A tryptophan on the N-terminal helix of a Bacillaceae capsid protein is the landmark of the site considered here. Around it, the helix mixes hydrophobic and charged side chains, and neighbouring strands extend the surface. A 77-residue minibinder meets this site mainly through its second and third helices and its second strand. All structures and binding effects described here are computed, and none has been tested by experiment.

Target sequence: MDFVKVRKDHIKWNIQRNPTDITISRTEKKRVGGGFDEAESNPGPFTVRIYQASTTETKETNGVVGAKQTNDSWSMLADSEADLKSGTNVEDRFEAGGYGHFVITAVRPQIVMNQIVGYQADLERVG

Starting binder sequence: QNFIYFYPHKEGSVNPVLEYLKKEIGLNDRIITEVFRPFVKLIRERAEPDEKIKISAKELLDIIRFDAEIIQLDENQ

The two are predicted to dock like this:
Amino acid sequence: MDFVKVRKDHIKWNIQRNPTDITISRTEKKRVGGGFDEAESNPGPFTVRIYQASTTETKETNGVVGAKQTNDSWSMLADSEADLKSGTNVEDRFEAGGYGHFVITAVRPQIVMNQIVGYQADLERVG
Amino acid sequence: QNFIYFYPHKEGSVNPVLEYLKKEIGLNDRIITEVFRPFVKLIRERAEPDEKIKISAKELLDIIRFDAEIIQLDENQ
Repeated sequence: MDFVKVRKDHIKWNIQRNPTDITISRTEKKRVGGGFDEAESNPGPFTVRIYQASTTETKETNGVVGAKQTNDSWSMLADSEADLKSGTNVEDRFEAGGYGHFVITAVRPQIVMNQIVGYQADLERVG
Repeated sequence: QNFIYFYPHKEGSVNPVLEYLKKEIGLNDRIITEVFRPFVKLIRERAEPDEKIKISAKELLDIIRFDAEIIQLDENQ
């Protein structure tokens, strides 16, 4: 049984429950002679699943702690074929029609048997 | 170290696996239906009729946790 292939297909099945096609607008900066050069590219399209985290509020009053979070946290699930980057010298942006404009702030791979089977990316909605 | 075994084509053979997952990560009916069952179905489609499946307990937990988090969050969209 090839569990790497099984899990890759499982992630694709998950994405297909709420799919969105994106194309990345990538800007990369490289240090050159005391300045920076910018390179642009457009990886994609990729089919992904975009989702928003539940809000949980943390509230502390006189030693009693209640949990409540009131931020909008955006994420996406991508399969292993997606080309996604984040970091100091790269900015990946994309438009997702019904969701808005996003910047990728982190890329977290899922690994099965030392192979990447998919990604979860943290998103910031910009605007 | 810890491995989980089941027979994909044998009725009821995944019940101990499901009980293990409920104990370790607390599954609800939605996660069972949208994550666990599709994973088992994909295995069954590829398995021979008498095949015994061996999977690392850690890898199984990681797979289910990863997708369970997504399913729980996505219902707010």

Each mutant is built on and compared with the baseline, the best design up to that point.

## I63D

The change I63D, in helix 3, is predicted to diminish binding greatly. The isoleucine rests against target R7, whereas the mutant cannot be placed reliably on the target. Aspartate might seem a natural partner for arginine, but this position probably needs nonpolar contact with the arginine's hydrocarbon stem.

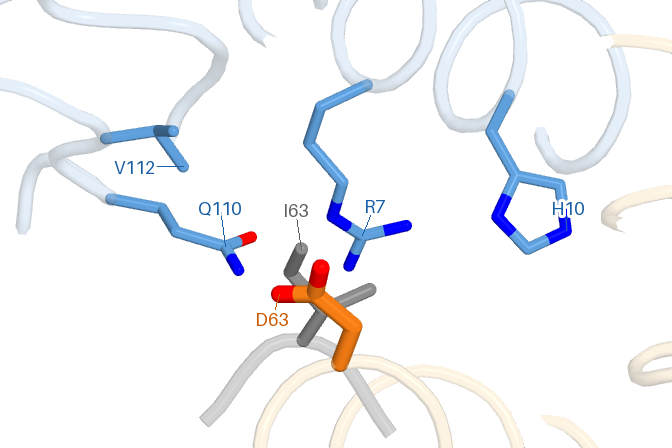
I63D beside target R7, H10, Q110 and V112, with the old side chain in gray, the new one in orange and target residues in blue. Each close-up shows one of several predicted models, with close polar atoms joined by dashes; the discussion ignores those that don't recur across predictions.

## I53M

With I53M in strand 2, the binder is predicted to bind worse. Both side chains contact target M1 and F3, although binder I43 shifts from F3 to M1. The contacts offer no clear explanation; the β-branched isoleucine may simply suit a strand better.

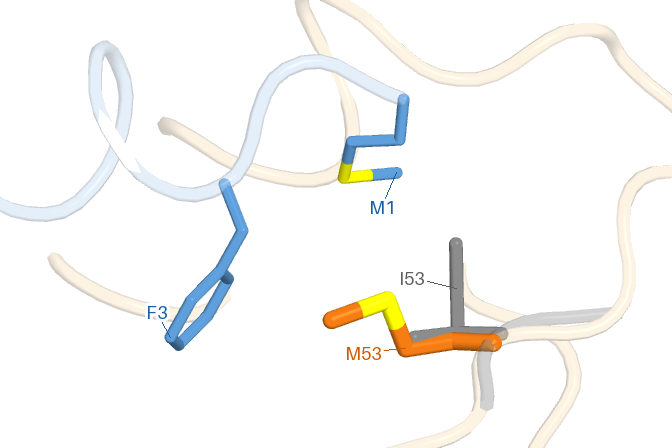
I53M with target M1 and F3.

## F39A

The helix 2 mutant F39A is a far poorer predicted binder. The phenylalanine ring covers target V6 and H10, and without it no convincing complex emerges. A methyl group presumably leaves too much of this space empty.

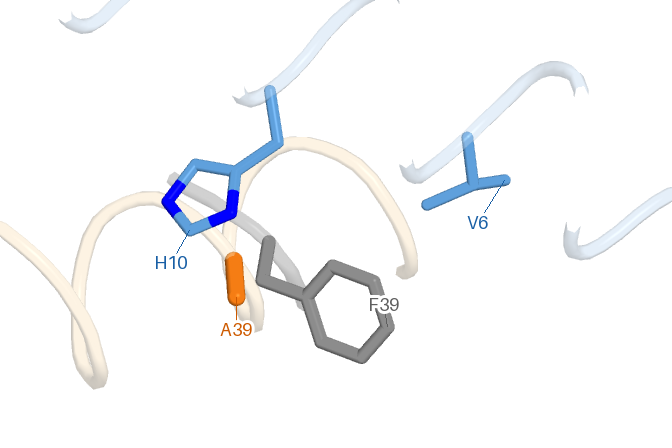
F39A with target V6 and H10.

## I55F

In strand 2, I55F is computed to be strongly unfavorable. The isoleucine touches target F3, but the mutant's position on the target is uncertain. Hydrophobic character is preserved, which suggests that the larger, rigid ring does not fit.

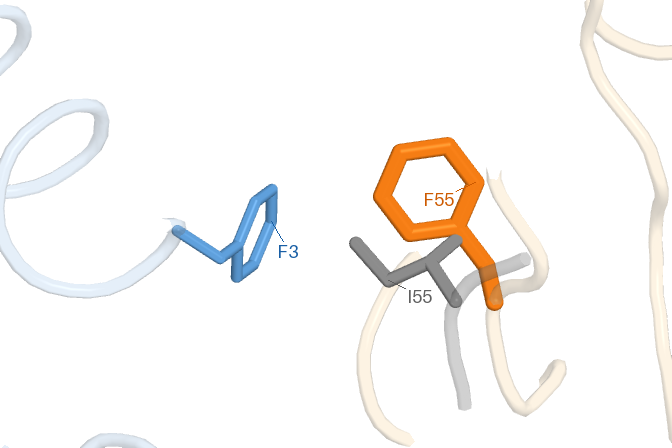
I55F beside target F3.

## E69L and Q77L

Together, E69L in helix 3 and Q77L at the C-terminus are predicted to diminish binding. Position 69 has no persistent target contact in either form. Binder Q77 grazes target residues including N18, Y51 and Q52, while leucine brushes only Q52. Both changes add hydrophobic surface with little to bury it against, though their effects cannot be separated.

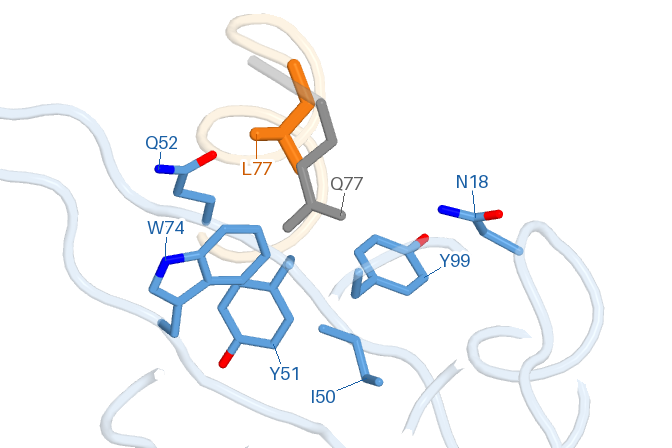
Q77L among target N18, I50, Y51, Q52, W74 and Y99.

## L73Y

L73Y, in helix 3, leaves predicted binding about the same. Tyrosine keeps the leucine's contacts with target Y51 and A53 and also reaches Q52. There appears to be room for a ring but no reward for it, and leucine stays.

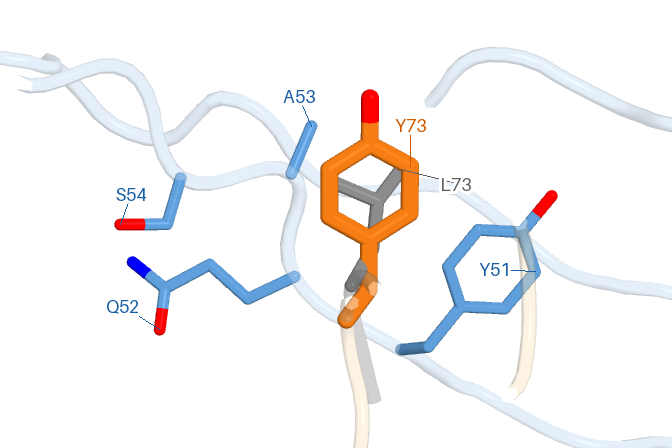
L73Y alongside target Y51, Q52, A53 and S54.

## I70M

One turn earlier in the helix, I70M is computed to be roughly neutral. Methionine retains contact with target Y51 and L77 and adds R49, while contacts near the target's N-terminus are both gained and lost. The position seems to accept either hydrophobic shape, and the baseline is unchanged.

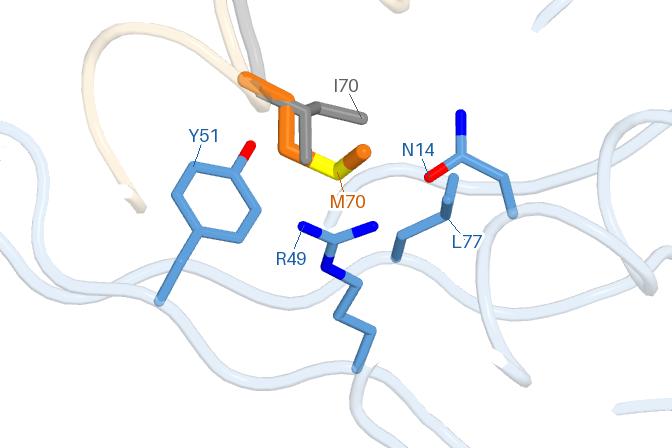
I70M with target N14, R49, Y51 and L77.

## E51K

The loop mutant E51K is predicted to bind much more weakly. Glutamate only skims target M1, and lysine makes no lasting contact. So small a difference hardly explains the result, although a positive charge may be unwelcome near the amino terminus of the modelled target.

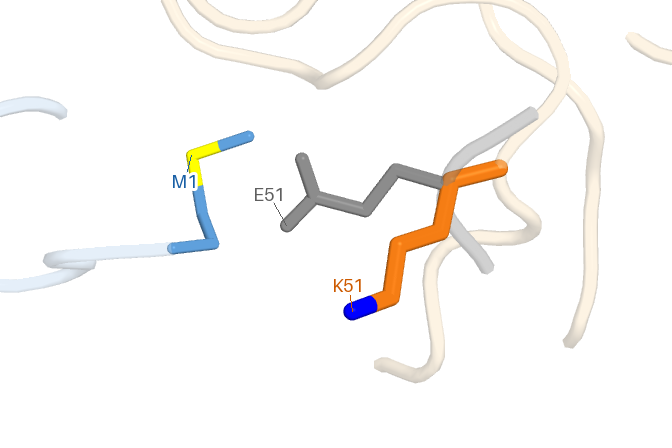
E51K near target M1.

## I43P and D67I

Combining I43P in helix 2 with D67I in helix 3 gives a far poorer predicted binder. In the baseline, I43 lies against target F3 and V6, and D67 forms a salt bridge with target R7 and a hydrogen bond with N14. The mutant has no dependable bound arrangement. Proline can disrupt a helix and isoleucine cannot make those polar bonds, so either change could be responsible.

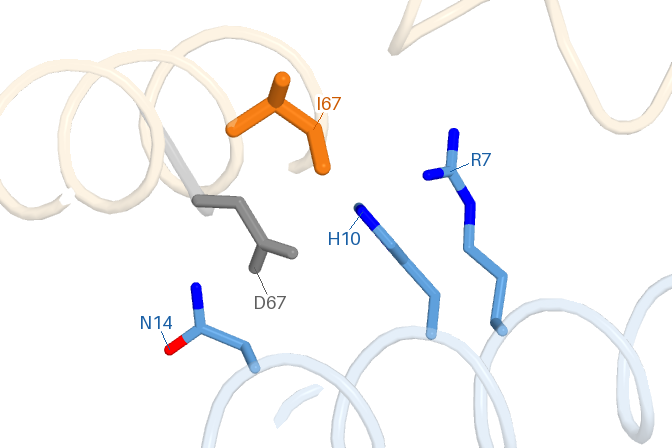
D67I with target R7, H10 and N14.

## I63K

I63K is predicted to bind far worse. The isoleucine's contact with target R7 gives way to a complex too uncertain to interpret. Lysine may be repelled by the arginine, but since aspartate fares as badly, the likelier common cause is a charge at a position that needs a nonpolar group.

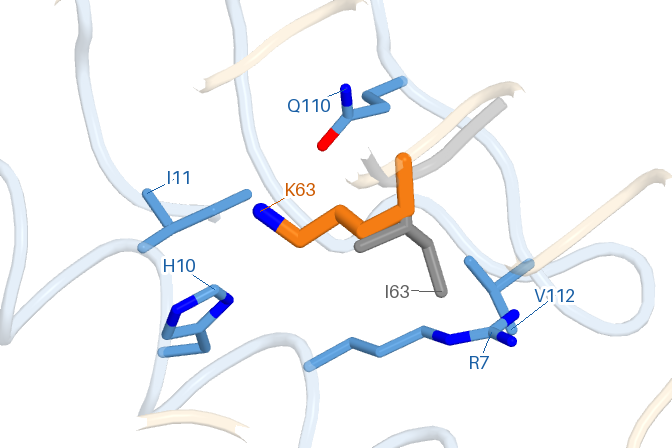
I63K among target R7, H10, I11, Q110 and V112.

## F39M and D62S

The pair F39M, in helix 2, and D62S, in helix 3, is predicted to boost binding. Methionine keeps the contact with target H10 and exchanges V6 for F3; position 62 has no regular partner before or after. Binder I63 now also reaches target F3, and binder E51 hydrogen-bonds to the backbone of target M1, although binder I53 loses F3. A flexible side chain may let this hydrophobic cluster settle, but neither change can be credited alone. Both enter the baseline.

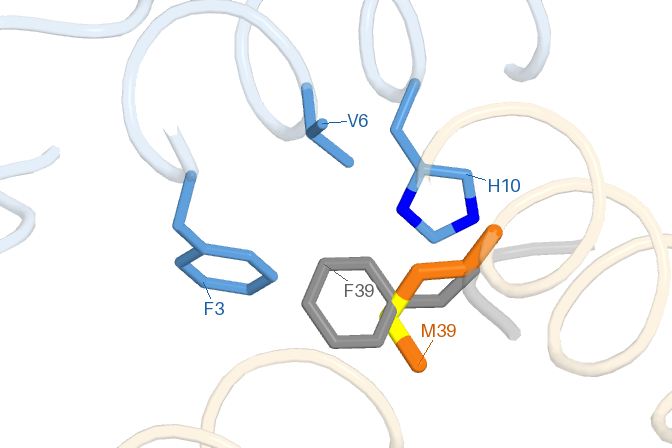
F39M with target F3, V6 and H10.

## R46I

On this baseline, R46I in helix 2 is computed to be highly unfavorable. Arginine lies along target K5 and V6 and forms a salt bridge with D9, while isoleucine touches only M1 and V6. Binder D67 also loses its hydrogen bond to target N14. Pairing with D9 apparently outweighs the cost of sitting near the positive K5.

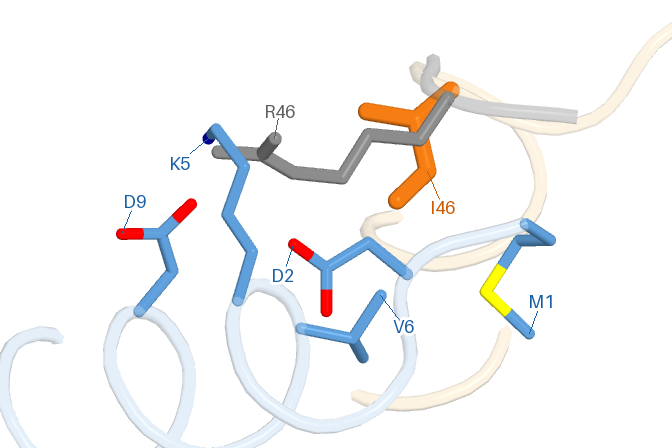
R46I with target M1, D2, K5, V6 and D9.

## L42I

The helix 2 mutant L42I is predicted to bind more weakly. Isoleucine preserves the contacts with target D9 and H10 and adds V6, but binder M39 loses target F3, and binder E59 loses a hydrogen bond to the backbone of target M113. Branching closer to the main chain may disturb the helix or its seating.

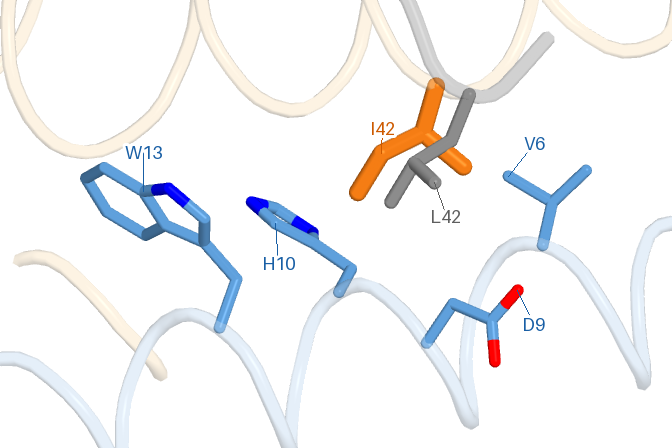
L42I against target V6, D9, H10 and W13.

## D67N

D67N is predicted to diminish binding sharply. Asparagine still hydrogen-bonds to target N14 and now touches H10, but the salt bridge with R7 disappears. Because the two side chains are almost the same size, the result points to the negative charge as the valuable feature.

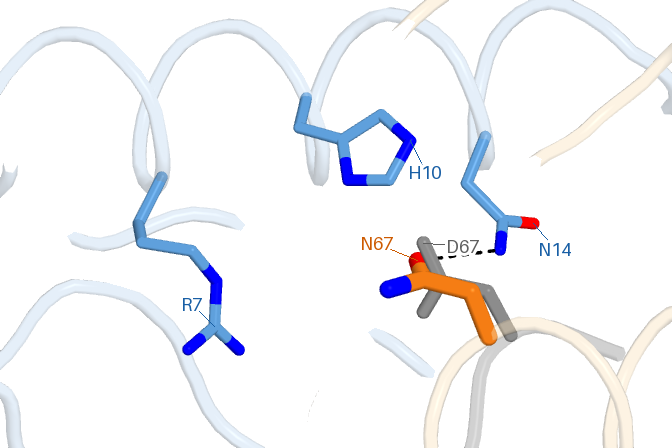
D67N beside target R7, H10 and N14.

## I71Y

With I71Y in helix 3, predicted binding is essentially unchanged. Isoleucine scarcely reaches target R49, whereas tyrosine lies against it and forms a hydrogen bond. Meanwhile binder L42 and I43 lose contact with target D9 and V6, respectively, which may offset the gains. The change is not kept.

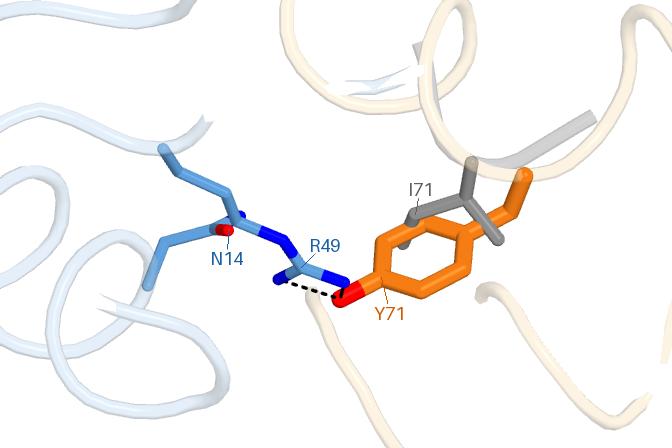
I71Y with target N14 and R49, the old binder superimposed on the new pose.

## F66I

The helix 3 mutant F66I is a better predicted binder. Phenylalanine spans target L77, Q110 and Q120, while isoleucine retains only Q110, and neighbouring binder D67 gains packing against target N14. The contacts alone do not account for the improvement, though a smaller side chain may let the helix sit more comfortably. The change joins the baseline.

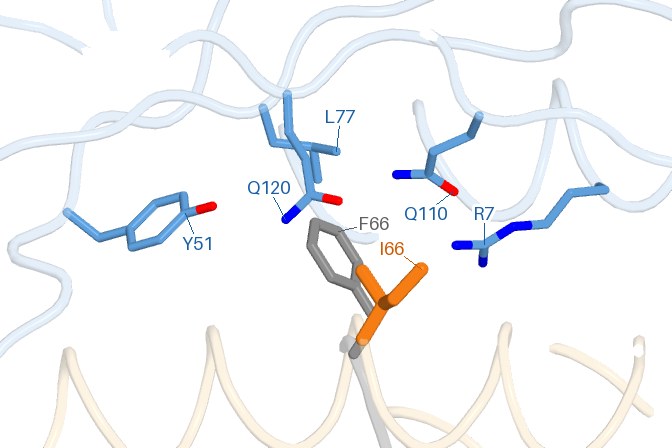
F66I among target R7, Y51, L77, Q110 and Q120.

## P38A

With P38A in helix 2, the design is predicted to bind more tightly. Alanine, like proline, rests on target W13. Binder V35 now meets that ring too, and binder E34 forms a salt bridge with target R17, although some contacts with target M1 and F3 are lost. Alanine restores a backbone NH, plausibly allowing a more regular helix beside the tryptophan. The change is carried forward.

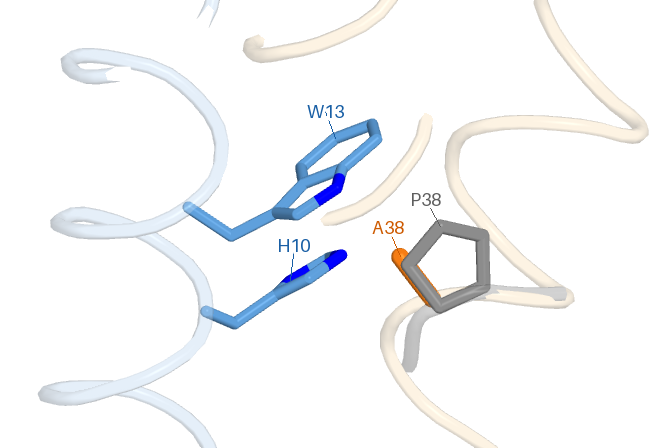
P38A with target H10 and W13.

## The resulting design

The best design overall carries P38A, F39M, D62S and F66I, and is predicted to bind far better than the starting binder, with a confidently modelled interface.

Final binder sequence: QNFIYFYPHKEGSVNPVLEYLKKEIGLNDRIITEVFRAMVKLIRERAEPDEKIKISAKELLSIIRIDAEIIQLDENQ

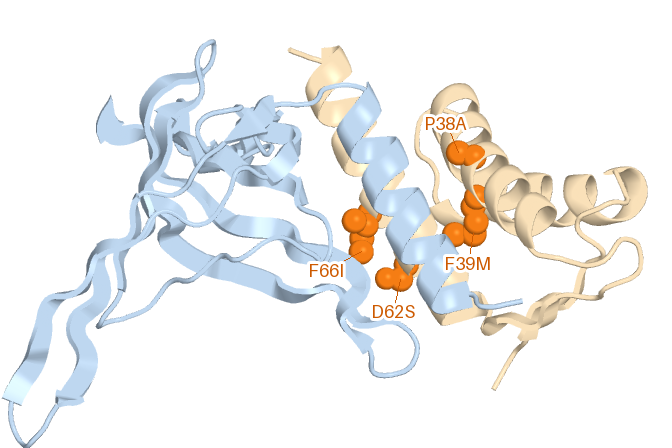
The final complex, with the target in pale blue, the binder in pale orange and side chains that differ from the start as orange spheres.

The predictions favor a hydrophobic cluster around target M1, F3, V6 and H10 and the stem of R7, supplied by binder M39, L42, I43, I53, I55 and I63. Shape matters within it: position 39 calls for a substantial nonpolar side chain, 42 prefers leucine to isoleucine, and 53 and 55 prefer isoleucine to the alternatives tried. Salt bridges flank the cluster, from binder R46 to target D9 and from binder D67 to target R7. Alanine is favored over proline at 38, beside target W13, and isoleucine over phenylalanine at 66. Binder positions 70, 71 and 73 tolerate the larger or longer side chains tested, without predicted benefit.

On the same computed evidence, a binder should avoid either charge at 63, lysine in place of glutamate at 51, alanine at 39, phenylalanine at 55 and the loss of either flanking salt bridge. Well-fitted side chains and matched charges appear to count for more against this target than additional contacts.